The target is Immunity protein 22 from Sphingobacterium.

Target sequence: MSRMSKAHIWVGFTRKKQSEFDKYFDQSKAFLFDSTGKEKNPSEVELSQFSKDLKKEYSFNEDFLFIYYAGEALLEIGELLAEMEDISSPEIVKEACIATGITEANAFFFYTDTNLKVNEPEKKFNDLTYIGFFDTTF

Starting minibinder sequence: SDFEEKSKEELEEVFLAIAENFVDSIKNISDEDKEKLIELFTKLLKSKDDKEFDEIMKEIEELLEKVADDEEKLKFIYYVANELRYLRRLIKSR

Here is the predicted structure of the unmutated complex.
Amino acid sequence: MSRMSKAHIWVGFTRKKQSEFDKYFDQSKAFLFDSTGKEKNPSEVELSQFSKDLKKEYSFNEDFLFIYYAGEALLEIGELLAEMEDISSPEIVKEACIATGITEANAFFFYTDTNLKVNEPEKKFNDLTYIGFFDTTF
Amino acid sequence: SDFEEKSKEELEEVFLAIAENFVDSIKNISDEDKEKLIELFTKLLKSKDDKEFDEIMKEIEELLEKVADDEEKLKFIYYVANELRYLRRLIKSR
Repeated sequence: MSRMSKAHIWVGFTRKKQSEFDKYFDQSKAFLFDSTGKEKNPSEVELSQFSKDLKKEYSFNEDFLFIYYAGEALLEIGELLAEMEDISSPEIVKEACIATGITEANAFFFYTDTNLKVNEPEKKFNDLTYIGFFDTTF
Repeated sequence: SDFEEKSKEELEEVFLAIAENFVDSIKNISDEDKEKLIELFTKLLKSKDDKEFDEIMKEIEELLEKVADDEEKLKFIYYVANELRYLRRLIKSR
């Protein structure tokens, strides 16, 4: 099984604007080098809020993260999930959302890492609800 | 960020400076392997698309498996690589 063959998926409603939603994943403070290419003092390095919520001691791999923010207004869940690519069975994700009580939402993100365990699945990540761990087409 | 104020050429210089600083931080690496890594980082900068970028990144990771300790490999995978990806996106946007 490849490392990207399954994805952890979060779906839901956030009142955040686009820029605030994206800031949750911002790893620019986790960079080891400044804008001149010099190594920063280790005390100046701060992990993204996403890494902190995952309880990881490391930054996350940006190639594994997929984000969609539709706008500030709710969409019907099927309309929102129509934008979700690279997931083997989108209807299973939709059914899981509905079973969780999510029939309208404005955002999702997923992280493709079969080695990751989401330790606190009931915690909101970036205001969104953890839906589960699903097969990808990778 | 301070990176966003830089020209394409300045960003390319920063990209290679970061790569050189990282390679210089690897303990117990031969001059030959340093030269190989710098060559790969240069190819990474010059990659034409994401597929080529990912292929070269994999070559870098494979060489690091041979020459870097565990801490150095984690530093690359979870920090340096992400910073270089960010810089490449900025360079392409110029």

All structures and binding outcomes described here come from computation, not from measurement.

Lys6Arg/Lys75Gln/Glu83Val/Arg89Pro leaves the binder's predicted hold on the target far looser than that of the starting design. In that design, Lys75 and Arg89 on the binder's fourth helix form salt bridges with the target's Glu39 and Glu62, while Glu83 hydrogen-bonds to the backbone of target Leu32 and Phe33. The new side chains can do none of this, and proline may also distort the helix. The variant cannot be placed reliably on the target.

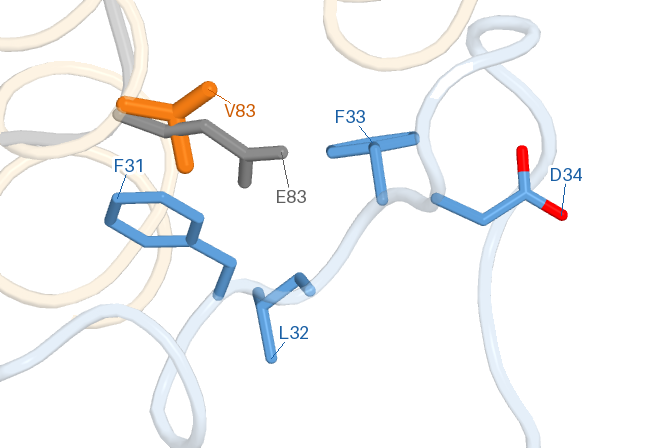
Glu83Val, laid onto the earlier design's pose, with the old side chain in gray, the new one in orange and target Phe31, Leu32, Phe33 and Asp34 in blue. Each close-up shows one of several predicted models, with close polar atoms joined by dashes; the text counts only contacts that most of the models share.

With Lys6Met/Val14Leu/Lys75Leu/Glu83Met, the modelled association seems to deteriorate, and the binder's position is again uncertain. Leucine and methionine might appear well suited to the target's Leu32 and Phe33. However, binder residues 75 and 83 combine nonpolar contact there with a salt bridge or hydrogen bonds, and a hydrophobic replacement can supply only the nonpolar part.

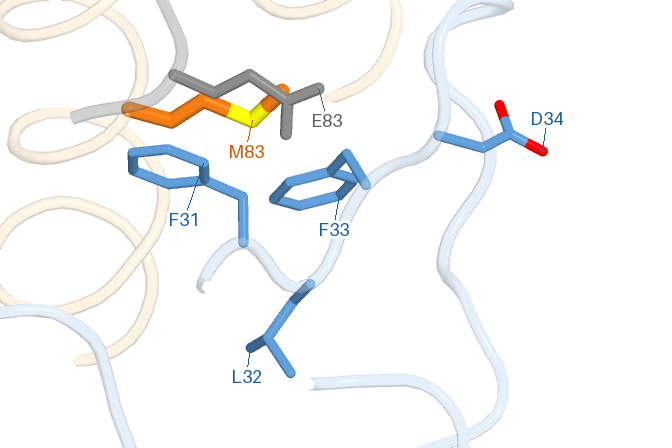
Glu83Met beside target Phe31, Leu32, Phe33 and Asp34.

With Asn82Ser/Glu83Ser in place, the target is predicted to be engaged worse than by the starting design. Binder Asn82 normally hydrogen-bonds to the target's Ser59 and the backbone of its Phe60. No dependable pose emerges, but the serines, although polar, are probably too short to reproduce the contacts of asparagine and glutamate.

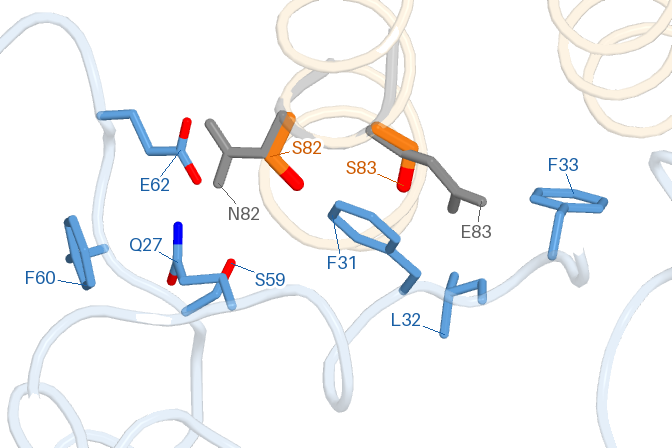
Asn82Ser and Glu83Ser, laid onto the earlier design's pose, near target Phe31, Phe33, Ser59 and Phe60.

The sequence containing Asp2Glu/Glu83Gln is predicted to bind more tightly than the starting design. In the binder's N-terminal loop, the longer Glu2 rests against target Ser35, which aspartate only grazes. Gln83 keeps the contact with target Phe31 and Phe33 and the hydrogen bond to the Phe33 backbone, though not the one to Leu32. Its amide matches glutamate in length but has no charge, which may be easier to bury against aromatic rings. Both changes are carried forward in what is now the best design so far.

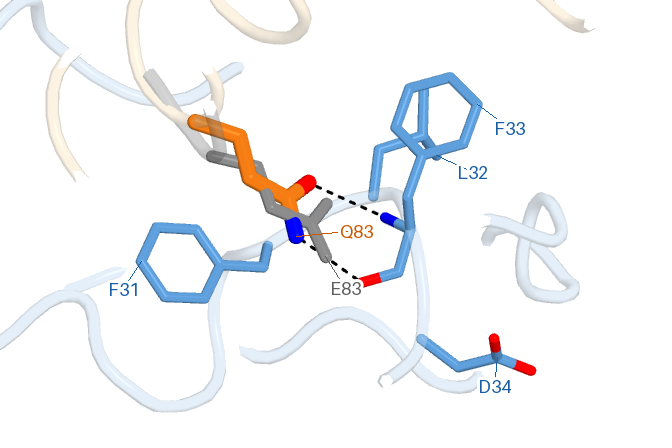
Glu83Gln beside target Phe31, Leu32, Phe33 and Asp34.

Lys6His/Val14Thr/Ile18Trp/Gln83Phe makes the computed grip much looser than that of the best design so far, with no reliable pose. Val14 and Ile18, on the binder's first helix, lie against the target loop running from Phe33 to Gly37, and Gln83 meets the same loop. Large rings at 18 and 83 could crowd this region, and phenylalanine cannot keep the hydrogen bond made by Gln83.

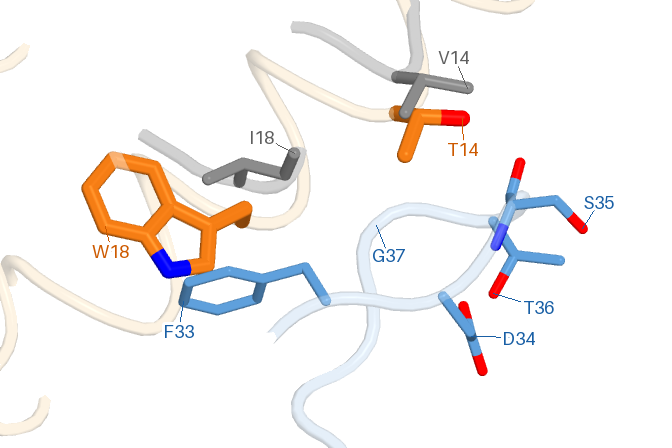
Val14Thr and Ile18Trp, laid onto the earlier design's pose, near target Phe33, Ser35, Thr36 and Gly37.

With Ala17His/Gln83Thr/Arg85Lys/Tyr86Met, the predicted association seems to deteriorate sharply. The binder loses the Tyr86 ring that lies against target Phe31, and threonine shortens the reach of residue 83. Lysine keeps the charge with which Arg85 pairs with target Asp63, but has a different hydrogen-bonding geometry. With the placement unresolved, none of the four changes can be singled out.

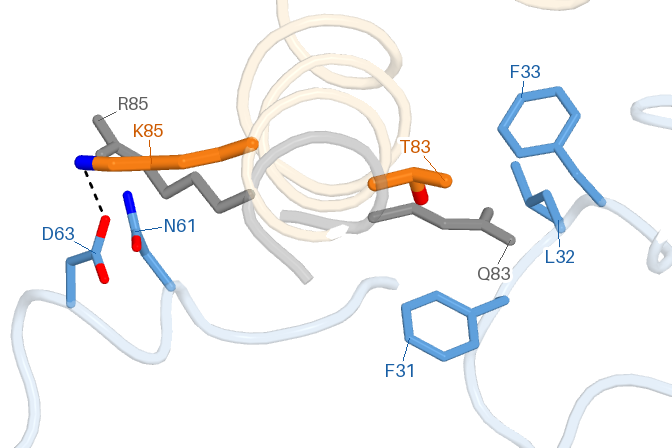
Gln83Thr and Arg85Lys near target Phe31, Phe33, Asn61 and Asp63.

With Glu2Ser/Val14Leu/Tyr78Phe/Asn82Pro in place, modelled engagement is far worse than for the best design so far, and no clear pose is found. Binder Tyr78 sits against target Tyr58 and Ser59 and hydrogen-bonds to Asp113, presumably through the hydroxyl that phenylalanine lacks. Proline at 82 is a likelier culprit, since it cannot donate a backbone hydrogen bond within the binder's main contact helix.

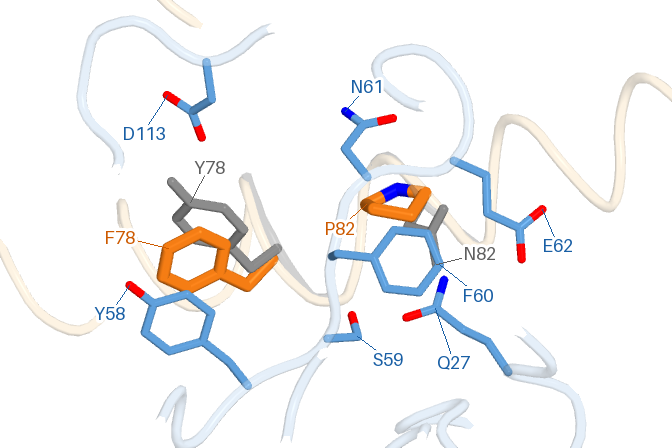
Tyr78Phe and Asn82Pro, laid onto the earlier design's pose, near target Tyr58, Ser59, Glu62 and Asp113.

The sequence containing Lys6Met/Ile18Thr/Leu74Lys/Tyr78Asp is expected to bind more tightly than the best design so far. Lys74 reaches target Tyr58, whereas leucine has no lasting contact. Asp78 keeps the contact with Tyr58 and a backbone hydrogen bond to target Ser59, but loses the bond to Asp113. Met6 gives up a hydrogen bond to target Ser35, and Thr18 still meets target Phe33 but no longer Gly37. Farther along the fourth helix, binder Tyr86 and Arg89 gain contacts with target Glu62, so the benefit may come from a subtle reseating of that helix. All four changes are carried forward.

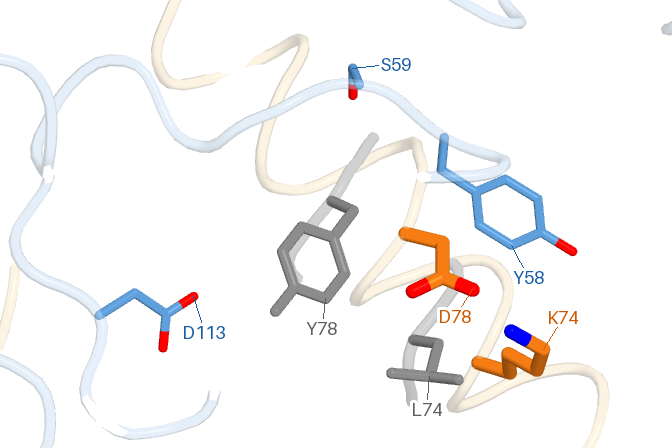
Leu74Lys and Tyr78Asp near target Tyr58, Ser59 and Asp113.

Glu2Asp/Asn21Arg leaves the predicted hold far looser than that of the best design so far. Asp2 once more only skims target Ser35. Arg21 leans on target Phe33 but forfeits the hydrogen bond that asparagine makes to the backbone of target Gly37, and binder Arg89 loses some of its contact with target Glu62. A short polar side chain may suit position 21 better than a long charged one, although the change at position 2 could share the blame.

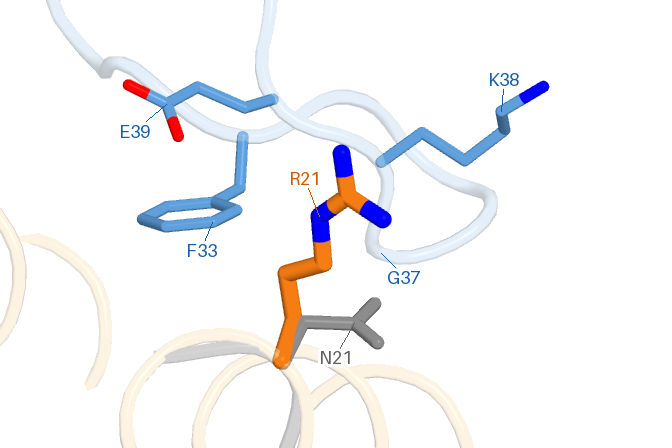
Asn21Arg beside target Phe33, Gly37, Lys38 and Glu39.

With Tyr79Phe/Arg85Met, the computed association seems to weaken relative to the best design so far. Phe79 contacts target Leu32 and Tyr58 just as tyrosine does. Met85, however, loses the salt bridge to target Asp63 and merely brushes Asn61. The binder also sheds hydrogen bonds from Asp78 and Arg89. A new salt bridge between binder Lys74 and target Glu57 apparently does not make up for these losses.

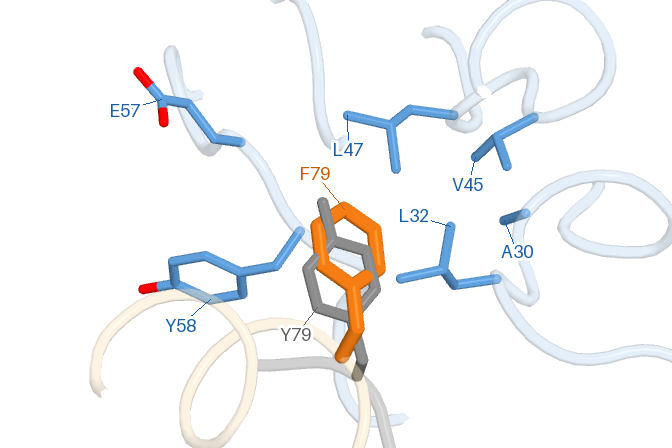
Tyr79Phe near target Leu32, Val45, Glu57 and Tyr58.

With Lys74Arg/Arg85His in place, the target is predicted to be engaged less well than by the best design so far. Arg74 loses the contact with target Tyr58. His85 still lies against target Asn61 and Asp63, but a hydrogen bond to Asp63 replaces the salt bridge. Histidine is mostly uncharged at neutral pH, so it is probably a poorer partner for this acidic site, and added contacts at binder Glu2 do not rescue the variant.

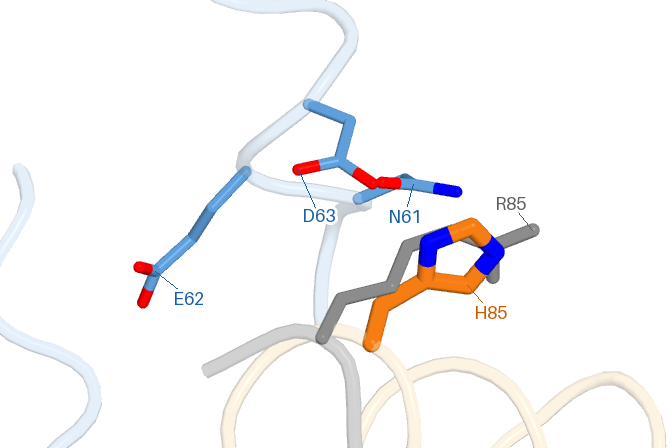
Arg85His beside target Asn61, Glu62 and Asp63.

The sequence containing Ser1Ala/Ala17Gly/Lys74Asn/Arg85Ala is predicted to bind far more loosely than the best design so far and has no trustworthy pose. Alanine at 85 removes both the charge and the reach needed for target Asp63. Asparagine at 74 may fall short of target Tyr58, and glycine at 17 could destabilize the binder's first helix.

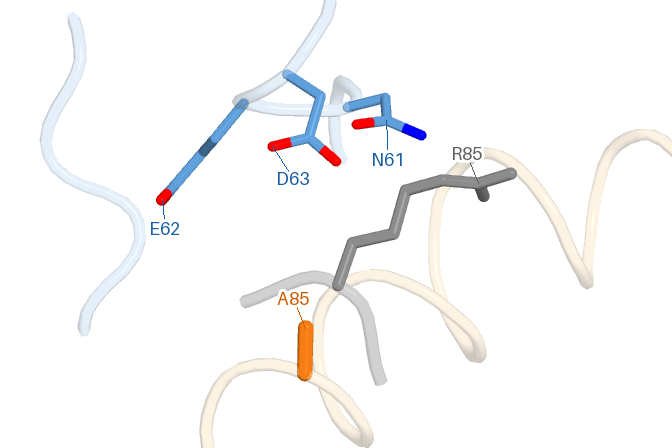
Arg85Ala beside target Asn61, Glu62 and Asp63.

Glu2Ser/Gln83Asp greatly loosens the modelled hold compared with the best design so far, leaving the binder's placement in doubt. Both side chains become shorter. Ser2 may no longer reach target Ser35, while Asp83 would bring a negative charge back beside target Phe31 and Phe33, probably without the length to bond to the Phe33 backbone.

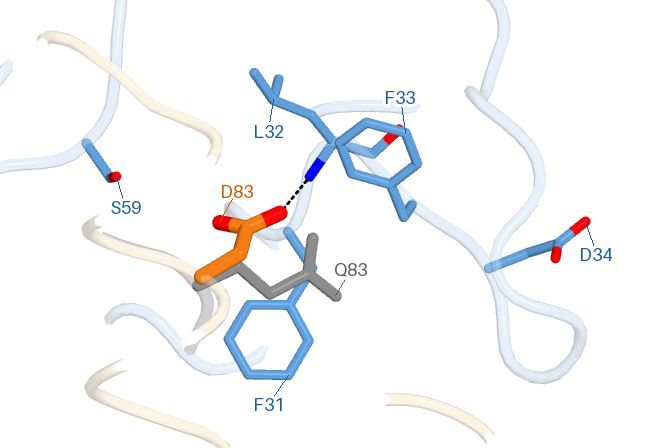
Gln83Asp near target Phe31, Leu32, Phe33 and Asp34.

With Phe3His/Ala17His/Asp78Tyr/Asn82Ser, the predicted association seems to fall well below that of the best design so far. Binder Phe3 normally rests on target Asp34 and Ser35, and Asn82 hydrogen-bonds to Ser59 and touches Asn61. Serine would cover less of that surface, and histidine at 17 adds bulk close to target Thr36 and Gly37. Tyr78 is compatible with a defined pose in earlier designs, so its return alone is unlikely to explain the lack of one here.

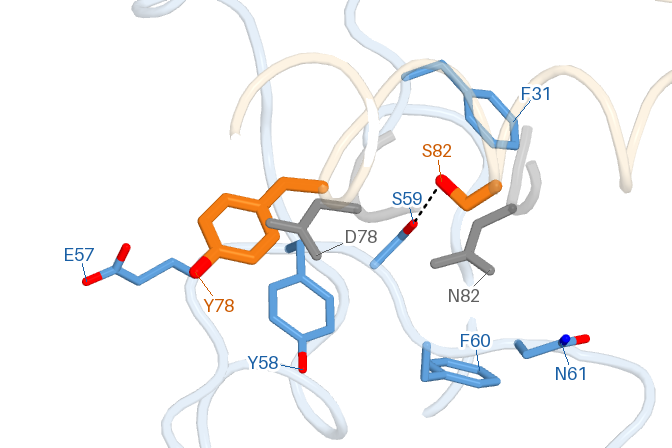
Asp78Tyr and Asn82Ser near target Tyr58, Ser59, Phe60 and Asn61.

With Ser1Met/Ala17Ser/Thr18Ile/Gln83Asp in place, computed engagement is much worse than for the best design so far, and the pose is undetermined. Ile18 simply restores the starting residue beside target Phe33. Suspicion falls more on Asp83, which now recurs in a poor variant with entirely different companions, and which may again be unable to replace the glutamine's hydrogen bond.

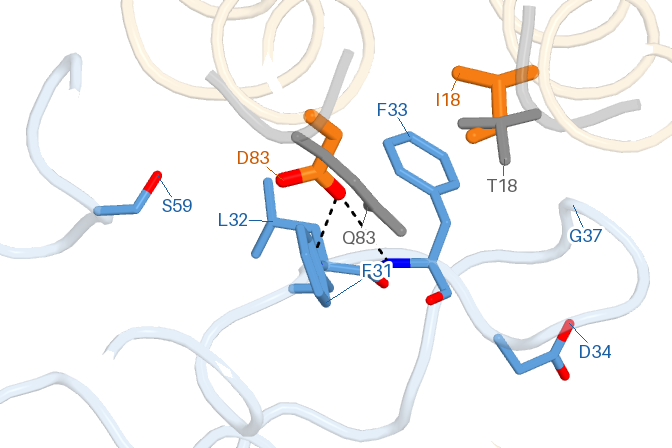
Thr18Ile and Gln83Asp near target Phe31, Phe33, Asp34 and Gly37.

The sequence containing Ser1Met/Asn21Ser/Asp78Arg/Arg85Met is expected to bind more loosely than the best design so far. Ser21 preserves the hydrogen bond to target Gly37 and adds contact with Phe33. Met1 bonds through its backbone to target Ser35, but binder Glu2 loses touch with that residue. Arg78 stays against target Tyr58 without the backbone bond to Ser59, and Met85 again gives up the salt bridge to target Asp63, a plausible source of the decline.

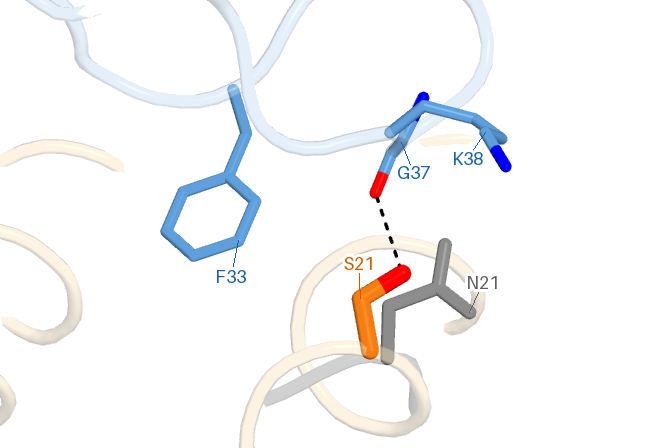
Asn21Ser beside target Phe33, Gly37 and Lys38.

Lys75Gln/Tyr79Phe/Gln83Met/Arg89Phe leaves the predicted hold far weaker than that of the best design so far, and no convincing complex forms. Gln75 removes the charge facing target Glu39, Phe89 removes the charge facing target Glu62 and Asp63, and Met83 cannot stand in for a hydrogen-bonding amide. As before, stripping polar groups from the fourth helix appears costly.

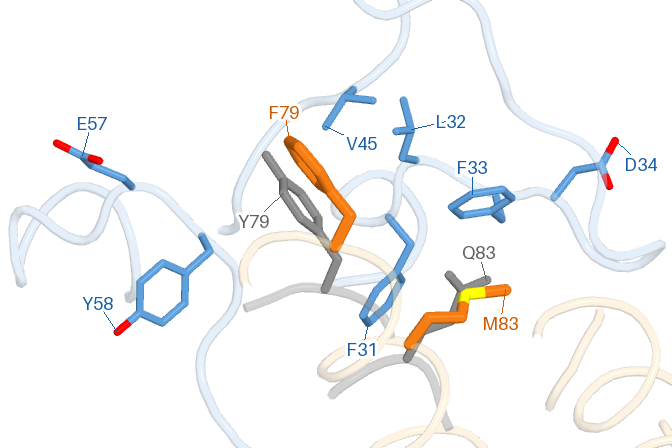
Tyr79Phe and Gln83Met near target Phe31, Leu32, Phe33 and Tyr58.

With Tyr79Gln, the predicted association seems to improve greatly over the best design so far, and this time a single change is responsible. Tyrosine contacts target Leu32 and Tyr58, whereas glutamine keeps only Tyr58. Binder Asn21 gains contact with target Phe33 while Val80 loses it, and binder Asp78 loses its backbone bond to target Ser59. These contacts do not account for so large a gain, though a slimmer, flexible side chain may let the helix settle more comfortably. The change is carried forward.

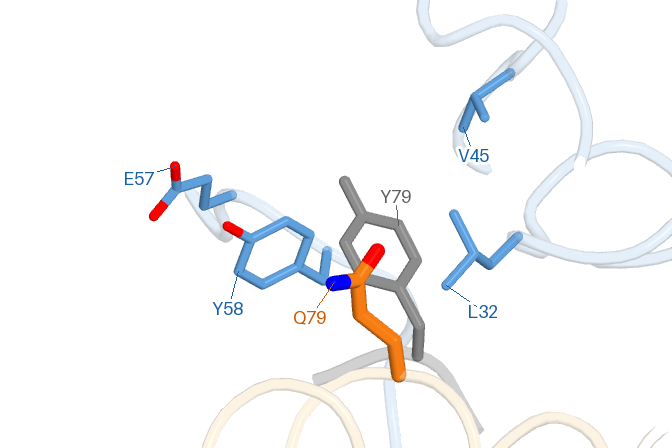
Tyr79Gln near target Leu32, Val45, Glu57 and Tyr58.

With Thr42Lys/Asn82Leu/Leu87Ile/Arg89Lys in place, the target is predicted to be engaged better than by the best design so far. Leu82 trades the hydrogen bonds to target Ser59 for contact with Tyr58 and continues to touch Asn61, which suggests that filling this space can serve in place of polar bonding. Lys89 stays against target Glu62, with a hydrogen bond to its backbone replacing the salt bridge. Binder Val80 regains contact with target Phe33 as Asn21 loses it. Positions 42 and 87 make no sustained target contact before or after, and all four changes are kept without individual credit.

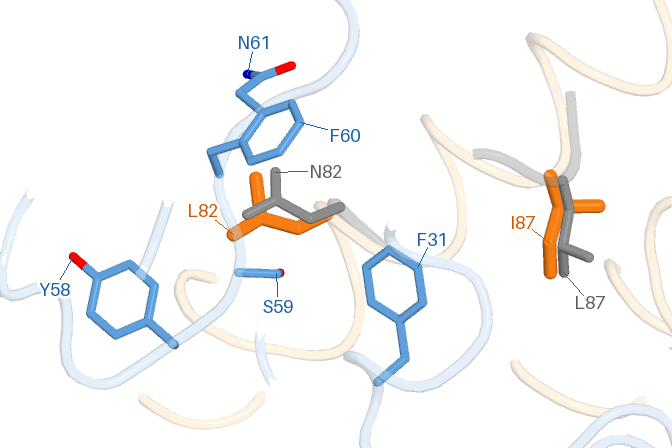
Asn82Leu and Leu87Ile, with target Phe31, Tyr58, Ser59, Phe60 and Asn61.

This variant is the best design overall, with a confidently modelled interface and far better predicted binding than the starting design.

Final sequence: SEFEEMSKEELEEVFLATAENFVDSIKNISDEDKEKLIELFKKLLKSKDDKEFDEIMKEIEELLEKVADDEEKKKFIDQVALQLRYIRKLIKSR

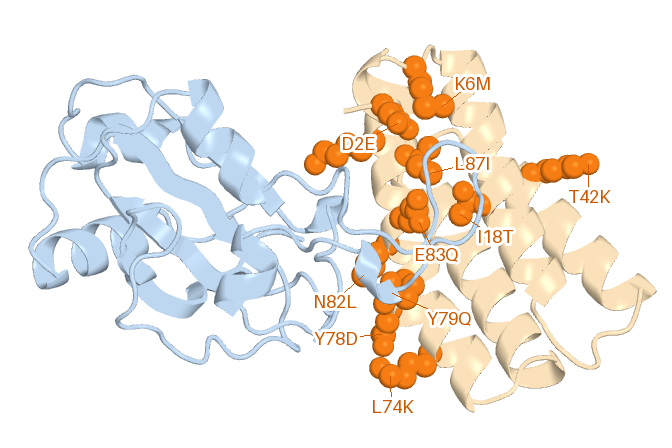
The final complex, with the target in pale blue, the binder in pale orange and the side chains that differ from the start as orange spheres.

Against this target, the predictions favor a binder whose fourth helix carries most of the interface. At position 83 they favor a long, neutral, polar side chain, glutamine, which lies against target Phe31 and Phe33 and bonds to the Phe33 backbone. Near target Leu32 and Tyr58 they favor glutamine over tyrosine at 79, the only change tested alone, and they accommodate aspartate at 78 and leucine at 82. Binder Tyr86 supplies an aromatic surface for target Phe31. Positive side chains face the target's acidic residues: Lys75 for Glu39, Arg85 for Asp63, and lysine or arginine at 89 for Glu62. On the other side of the interface, binder Glu2, Phe3 and Val14 meet target Ser35, Thr18 meets Phe33, and a short polar residue at 21 bonds to the Gly37 backbone.

The predictions disfavor short or hydrophobic residues at 83, serine at 82, loss of positive charge at 75, 85 or 89, proline in the fourth helix, and bulky replacements on the first helix where it meets the target loop. Because these changes are all tested in combination, each warning remains an inference.